# Tuning an antibody interface against prolyl 4-hydroxylase 6

The starting design is an antibody Fv modelled against the Fe2OG dioxygenase domain of probable prolyl 4-hydroxylase 6 from Arabidopsis thaliana.

Target: NGEALQILHYENGQKYDPHFDYFYDKKALELGGHRIATVLMYLSNVTKGGETVFPNWKGKTPQLKDDSWSKCAKQGYAVKPRKGDALLFFNLHLNGTTDPNSLHGSCPVIEGEKWSATRWIHV

Starting design: VH: QVQLVQSGAEVKKPGASVKVSCKASGYTDDDNYIHWVRQAPGQGLEWMGYIFENSYWTKYHQNFKDRVTMTRDTSISTAYMELSRLRSDDTAVYYCARDIGPTGGNHAFAYWGQGTTVTVSS VL: DIVMSQSPSSLSASVGDRVTITCKSSQSLYNGHFLGQELAWYQQKPGKSPKLLIYWASDLQSGVPDRFSGSGSGTDFTLTISSLQPEDFATYYCQQGLNGHTFGQGTKLEIK

Backbone model:
């Protein structure tokens, strides 16, 4: 059970501030249930910037980032957009509470443009 | 229940800086946005920006970006807003605020501090 | 910035009156990611912090009386107080949250 696929387009300079994907709005929750997981599909390569960043990620493996990563991407665990890749992450713990590690954003596109598709999996 | 308690009133001269604190207590975690909003006497509300978690993520409104610095000390659940090169038109009440719910967002402000009056006069 | 324009700037009304305040944005406030309108309403009394009334254009904040309601979409939004009470005389602000935050200039509601 999921929502329709959402296509997002970011032009040079555009970003999406850190957020959670679950709904705050009780009416949205009653209609569709919780967004337990997000599948983010990258539909284009981005020359520089546009990384998906998880500022709160507390995973055990550190990332080594060279100058090809944007300054924004260095602010947390990050994933470079590569055409054909997909990223799956869970917004909620199994007990239904919000997972702080799922906080994420889209770093500013520095060079190029970003196309992505998002599908949300509901409970 | 979430409470936001701000530092006391300040009187400053033009050209000085002010640093206002905002301490969170109650049901609060460190993974949330703290926003700053000011209100000049007799005027409306003006959003200044936000800081998330440990200062890696900030966003400043363009009117303040060259004069404001927002920081946090999560060990004491306190956010700070510092405004430099003060002018008389910076005289205002400065509020900290945060979004609905225990895991805060960036949509609407359910919790507000009591406000800190900053007066800038020669 | 997304410009937020409130109307009227002030009004006088009597207890029991139905009051409508409008808010217009310079661009649509629909957020397709959250499937909602990024519009909130606040009440502020002199010397006090603002109090959230409505979020997502029409959702009533906990503890707010049901005589307050919000409606609208896109660029046009309305706050309605169905039967004005003495404690409702205040200044009301709308706020967009789609790109940063911008407040309307305020609507002062005074007792007639």
């Amino acid at each position: 059970n999921g929502e329709a696929l959402q296509i997002l387009h970011y032009e040079n300079g555009q970003k999406y501030d850190p957020h959670f994907d679950y709904f705050y709005d009780k009416k949205a929750l009653e209609l569709g249930g919780h967004r337990i997981a997000t599948v983010l599909m990258y539909l284009s390569n981005v020359t520089k910037g546009g990384e998906t960043v998880f500022p709160n990620w507390k995973g055990k493996t550190p990332q080594l980032k060279d100058d090809s990563w944007s300054k924004c991407a260095k602010q947390g665990y990050a994933v470079k957009p590569r055409k054909g890749d997909a990223l799956l992450f869970f917004n909620l713990h199994l007990n239904g509470t919000t997972d702080p590690n799922s906080l994420h954003g889209s770093c500013p596109v520095i060079e190029g443009e970003k196309w992505s598709a998002t599908r949300w999996i509901h409970v | 229940q979430v409470q936001l308690v701000q530092s006391g009133a300040e009187v400053k001269k033009p050209g000085a800086s002010v640093k206002v604190s905002c301490k969170a207590s109650g049901y609060t975690d460190d993974d949330n946005y703290i926003h700053w909003v000011r209100q000049a006497p007799g005027q409306g509300l003006e959003w200044m920006g936000y800081i998330f978690e440990n200062s890696y993520w900030t966003k400043y409104h363009q009117n303040f970006k060259d004069r404001v610095t927002m920081t946090r000390d999560t060990s004491i659940s306190t956010a700070y807003m510092e405004l430099s090169r003060l002018r008389s038109d910076d005289t205002a009440v400065y509020y900290c605020a945060r979004d609905i719910g225990p895991t805060g967002g960036n949509h609407a402000f359910a919790y507000w501090g009591q406000g800190t009056t900053v007066t800038v006069s020669s | 910035d997304i410009v937020m324009s409130q109307s009227p700037s002030s009004l006088s009304a009597s207890v029991g009156d139905r009051v409508t305040i409008t808010c217009k944005s310079s661009q649509s406030l629909y957020n397709g990611h959250f499937l909602g309108q990024e519009l909130a309403w606040y009440q502020q009394k002199p010397g006090k912090s603002p109090k959230l009334l409505i979020y997502w254009a029409s959702d009533l904040q906990s503890g707010v009386p049901d005589r307050f309601s919000g409606s609208g979409s896109g660029t046009d939004f309305t706050l309605t107080i169905s039967s004005l009470q003495p404690e409702d005389f205040a200044t009301y602000y709308c706020q967009q949250g789609l790109n940063g935050h911008t407040f309307g200039q305020g609507t002062k509601l005074e007792i007639k």

All structures and outcomes here are computed predictions, not measurements. Numbering is sequential along each chain; binder residues are marked VH or VL, and unmarked residues belong to the target.

On one side, VH W57 rests against target P18, V53, P55, C72 and Q75, while VH Y33 hydrogen-bonds to the P18 backbone. On the other, VL H33 engages H19, D21, R35 and W120, and VL F34 and VL L35 meet F20 and F23.

## Trial 1: VH Y50H, VL H33N

Q: VH Y50 grazes D17 and P18. VL H33 hydrogen-bonds to H19, D21 and R35 and lies against W120. What happens with histidine and asparagine, respectively?

A: Predicted affinity is lower. The variant has no reliable pose, so contacts cannot explain the result.

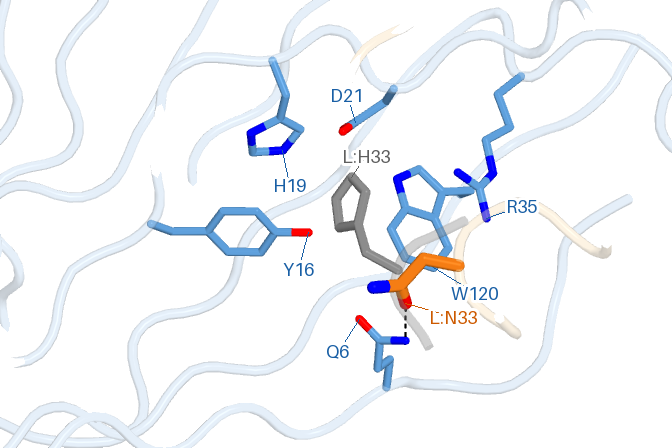
VL H33N near H19, D21 and W120, with the old side chain gray, the new one orange and target residues blue. Throughout, dashed lines are the polar contacts of just the one model drawn; some don't hold up in repeat predictions, and the text doesn't count them.

## Trial 2: VH F52I, VH W57R, VL G32E

Q: VH F52 touches target N56 and L103, VH W57 covers the patch around P18 and P55, and the VL G32 backbone bonds to Q6. How does replacing them turn out?

A: The set is predicted to be neutral and is not kept. VH I52 meets P18 and L103, VH R57 retains only P18, and VL E32 skims Q6. New VL bonds to K26 and K27 may offset the lost packing.

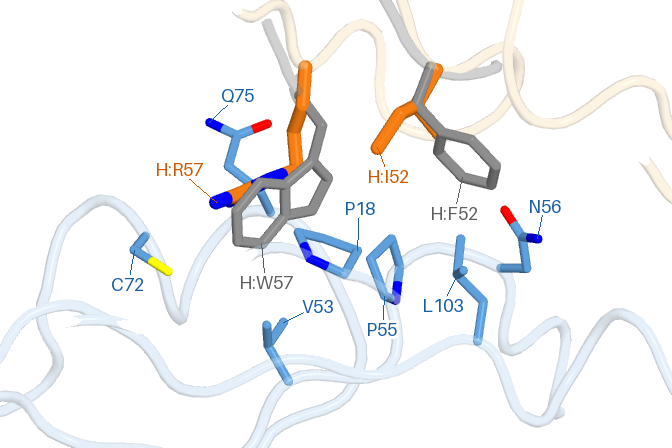
VH W57R and VH F52I with target P18, P55 and L103.

## Trial 3: VL F34G, VL L35R

Q: VL F34 leans on F20, and VL L35 on F23. What do glycine and arginine do here?

A: They are predicted to be strongly deleterious, and no dependable pose emerges. Plausibly, this aromatic stretch of the target needs the nonpolar cover they remove.

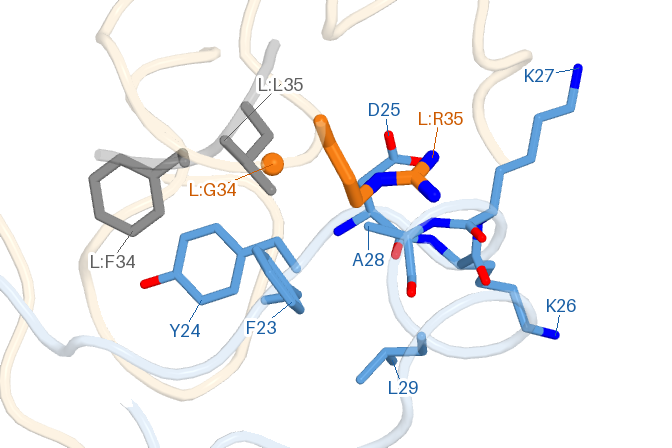
VL F34G and VL L35R overlaid on the earlier pose, near F23, Y24 and K27.

## Trial 4: VH D31N, VH F52L

Q: VH D31 bonds to N56 and touches P100, while VH F52 meets N56 and L103. What follows from removing the charge and the ring?

A: Predicted affinity is higher, making this the best design so far. VH N31 bonds to T98 and contacts F20 and P100; VH L52 keeps target L103. A neutral amide may suit these nonpolar neighbours better, though neither substitution is tested alone.

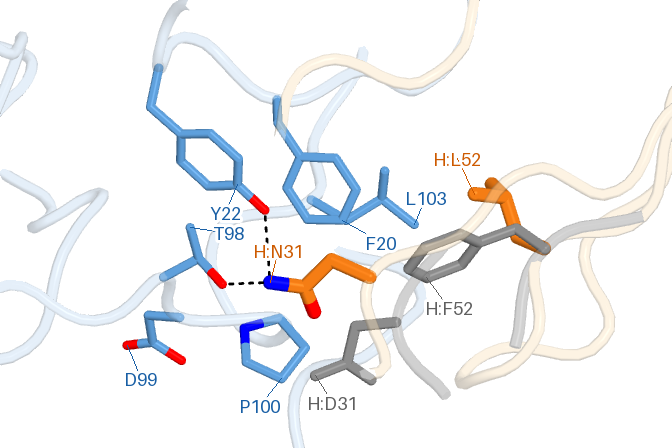
VH D31N and VH F52L near T98, P100 and L103, with the old binder overlaid on the new pose.

## Trial 5: VH Y50E, VL F34H

Q: VH Y50 brushes D17 and P18, and VL F34 now rests on F23. How do glutamate and histidine compare?

A: Predicted affinity is much lower. VH E50 finds no stable partner, while VL H34 bonds to the F20 backbone. Placing an acid near D17 may cause repulsion.

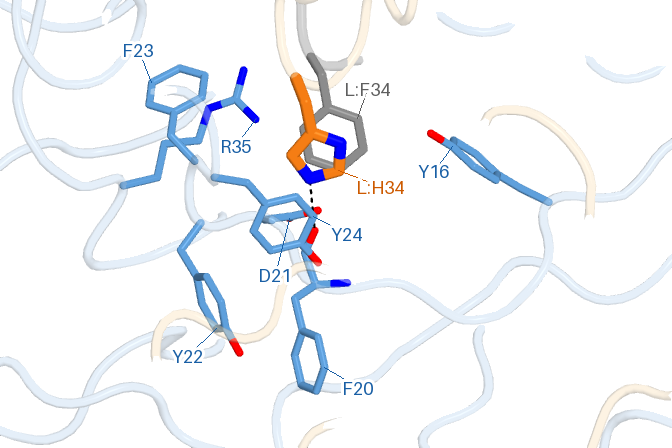
VL F34H beside F20 and F23.

## Trial 6: VH L52W, VH T103L, VL F34Y

Q: VH L52 touches target L103, and VL F34 touches F23. VH T103 meets Y22 and bonds to the F23 and Y24 backbone. What do larger side chains bring?

A: The combination is predicted to be beneficial and is carried forward. VH W52 contacts target F20 and L103, while VH L103 reaches F20, T98 and P100. VL Y34 bonds to the F20 backbone and lies against Y24, suggesting a use for both hydroxyl and ring.

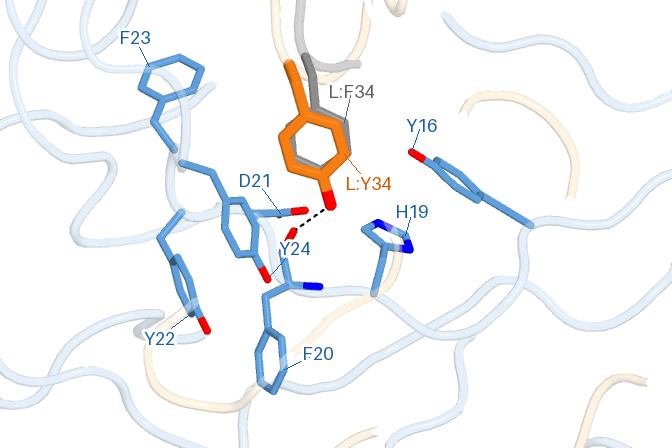
VL F34Y with F20, F23 and Y24.

## Trial 7: VH L103S, VL Y34F

Q: VH L103 covers F20, T98 and P100; VL Y34 holds the F20 backbone and Y24. What if they become serine and phenylalanine?

A: The pair is predicted to be strongly deleterious. Both new residues make only glancing contacts, so lost packing and the missing hydrogen bond probably share the cost.

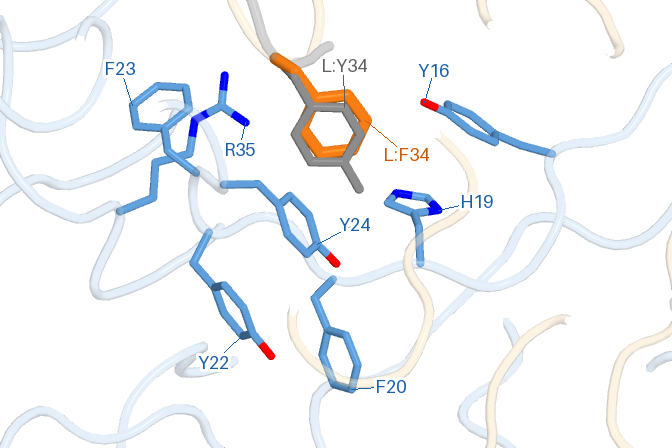
VL Y34F near F20, Y22 and Y24.

## Trial 8: VH W52F, VL G32S

Q: VH W52 sits against target F20 and L103, and the VL G32 backbone bonds to Q6. How do phenylalanine and serine fare?

A: With higher predicted affinity, this becomes the best design so far. VH F52 contacts P18 and L103, and VL S32 preserves the Q6 bond. The smaller ring may fit more comfortably beside P18.

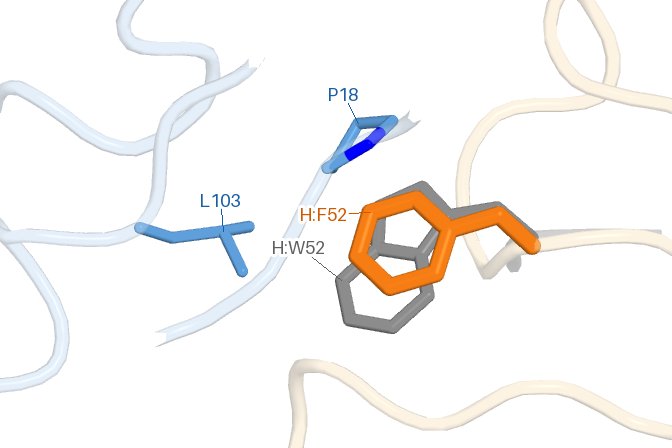
VH W52F with target P18 and L103, the old binder superimposed on the new pose.

## Trial 9: VH F52V, VL Y34Q, VL D59Q

Q: VH F52 meets P18 and L103, and VL Y34 meets F20 and Y24. VL D59 lies near the like-charged D25, bonds to the K26 backbone and forms a salt bridge with K27. What is the net effect of replacing them?

A: It is predicted to be deleterious. VH V52 scarcely reaches the target, and VL Q59 touches K27 without a salt bridge. VL Q34 bonds to the Y22 and Y24 backbone, apparently too little compensation.

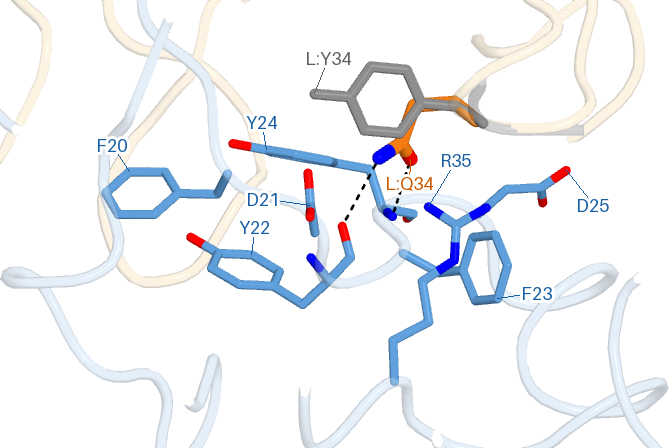
VL Y34Q beside Y22, F23 and Y24.

## Trial 10: VH P102L, VL Y34F, VL D59S

Q: VH P102 has no steady partner, VL Y34 bonds to F20, and VL D59 engages K26 and K27. Where do these substitutions lead?

A: Predicted affinity is lower. VL F34 shifts onto H19 and F23, while VH L102 and VL S59 only brush the target. The lost polar contacts probably outweigh any relief from repulsion at D25.

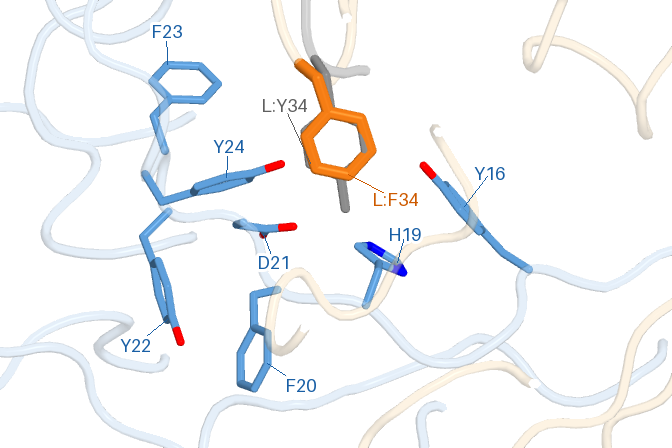
VL Y34F with H19, F20 and F23.

## Trial 11: VL H33R, VL Y34F

Q: VL H33 sits among Y16, H19 and W120 and bonds to D21, beside VL Y34 on F20 and Y24. What comes of adding a charge and removing a hydroxyl?

A: The exchange is predicted to be deleterious. VL R33 keeps the packing and forms a salt bridge with D21; VL F34 touches D21 and Y24 but loses the F20 bond. That loss, or the cost of confining a flexible arginine, may dominate.

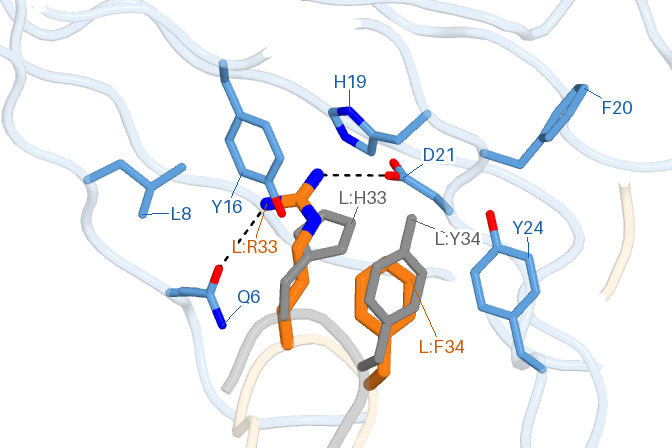
VL H33R and VL Y34F near H19, F20 and D21.

## Trial 12: VH Y33V, VL S58P

Q: VH Y33 bonds to the P18 backbone, and VL S58 to K27. How does the design respond to valine and proline?

A: Its predicted affinity is lower. Neither replacement holds a stable contact, probably because both lack the hydroxyl that made those bonds.

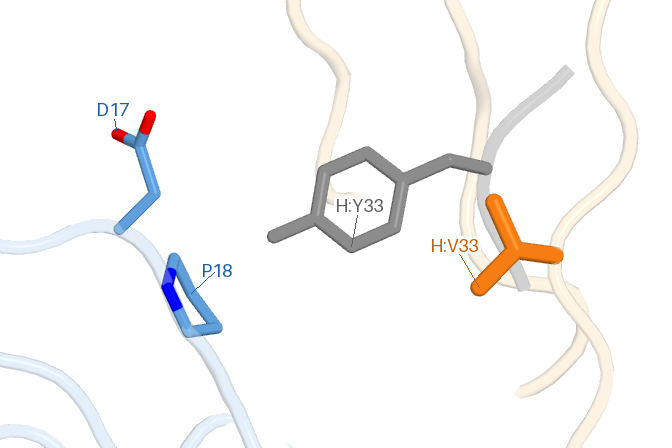
VH Y33V beside D17 and P18.

## Trial 13: VH S55I, VH L103T

Q: VH S55 makes no lasting contact, and VH L103 now only skims F23 and Y24. What do isoleucine and threonine change?

A: They are predicted to be beneficial, giving a new best design so far. VH I55 settles against P55 and Q75, while VH T103 just grazes Y24. The added nonpolar packing is the likelier explanation, although it is not isolated.

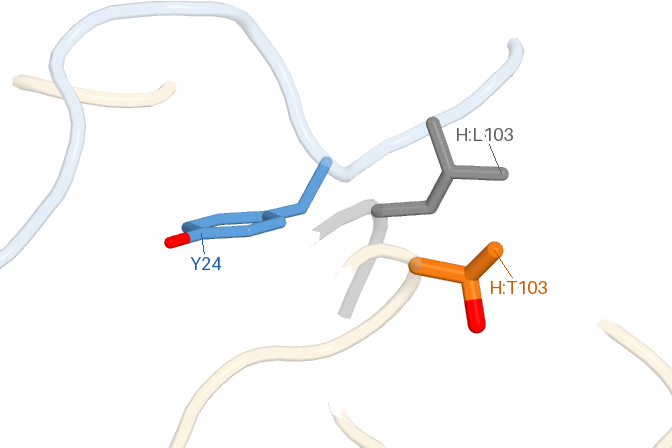
VH L103T near Y24.

## Trial 14: VH I55L, VH Y56R

Q: VH I55 contacts P55 and Q75, and the VH Y56 backbone bonds to Q75. What happens with leucine and arginine?

A: Predicted affinity is far lower. VH L55 keeps only P55, and VH R56 has no steady partner. Since arginine could make the same backbone bond, its loss suggests that the loop shifts.

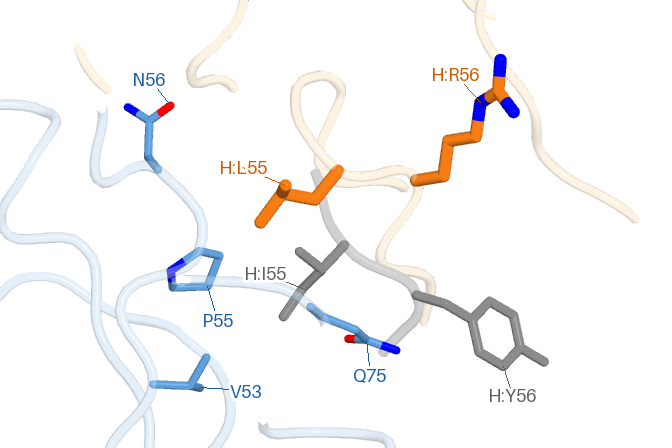
VH I55L and VH Y56R with P55 and Q75.

## Trial 15: VH N31W, VL Y34I

Q: VH N31 now bonds to N56, while VL Y34 still holds F20 and Y24. How do more hydrophobic residues perform?

A: Together they are predicted to be strongly deleterious. VH W31 reaches target F20 and L103, but VL I34 makes only faint contacts. The new packing seemingly cannot replace the hydrogen bonds and the contact with Y24.

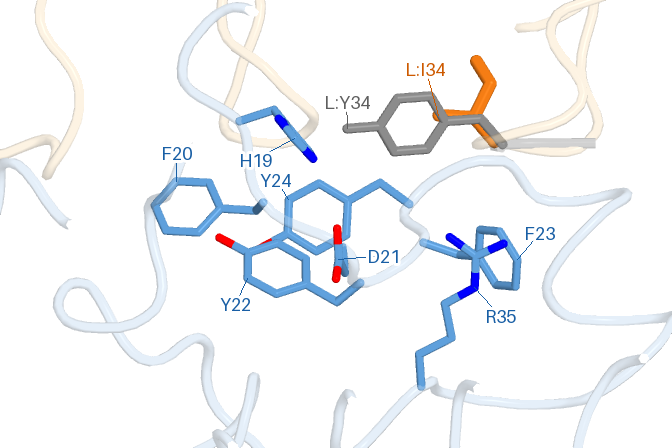
VL Y34I near F20, F23 and Y24.

## Trial 16: VH I55T, VH T103S, VL H33Q

Q: VH I55 rests on P55 and Q75, VH T103 grazes Y24, and VL H33 fits against Y16, D21 and W120. What results from threonine, serine and glutamine?

A: The variant has much lower predicted affinity. VH T55 disengages, and VH S103 remains marginal. VL Q33 retains W120 and the bonds to D21 and R35 but loses Y16. Reduced packing on both chains is a plausible cause.

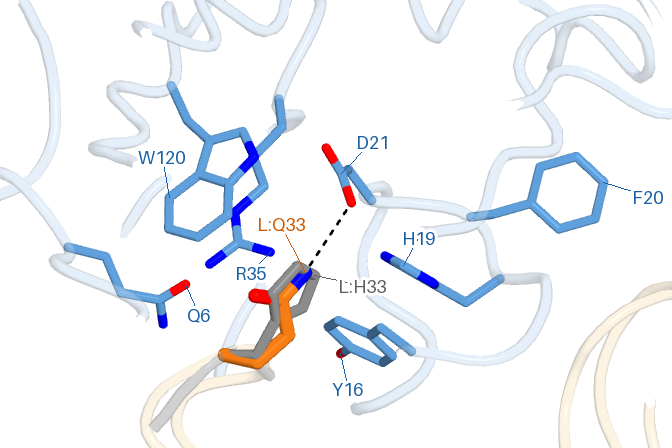
VL H33Q among Y16, D21, R35 and W120.

## What this target wants from a binder

The overall best design comes from trial 13, with far higher predicted affinity than the start. It carries VH D31N, VH S55I, VL G32S and VL F34Y, while VH F52 and VH T103 are back to their starting identities.

Final design: VH: QVQLVQSGAEVKKPGASVKVSCKASGYTDDNNYIHWVRQAPGQGLEWMGYIFENIYWTKYHQNFKDRVTMTRDTSISTAYMELSRLRSDDTAVYYCARDIGPTGGNHAFAYWGQGTTVTVSS VL: DIVMSQSPSSLSASVGDRVTITCKSSQSLYNSHYLGQELAWYQQKPGKSPKLLIYWASDLQSGVPDRFSGSGSGTDFTLTISSLQPEDFATYYCQQGLNGHTFGQGTKLEIK

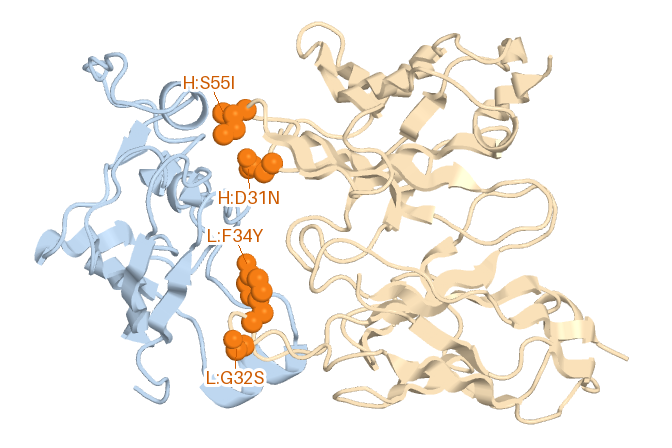
The final complex, with the target pale blue, the binder pale orange and side chains that differ from the start as orange spheres.

Because substitutions always come in groups, individual preferences are inferences. On VL, the predictions favor rings that also hydrogen-bond: VL H33 against Y16, D21 and W120, and VL Y34 linking the F20 backbone to Y24. Nonpolar VL L35 covers F23, while polar VL S58 and VL D59 face K27 and K26.

On VH, they favor hydrophobic bulk, with VH F52 against target P18 and L103, VH I55 on P55, and VH W57 across P18 and its surroundings, although a variant with arginine at that last position is predicted to be neutral. Uncharged hydrogen-bonding residues complete the site: VH N31 for N56, VH Y33 for P18 and VH Y50 for D17.

The predictions disfavor variants that put an acid near D17, strip the hydroxyl from VL Y34 or VH Y33, shrink VH position 103 to serine, or loosen the hold on P55 and Q75.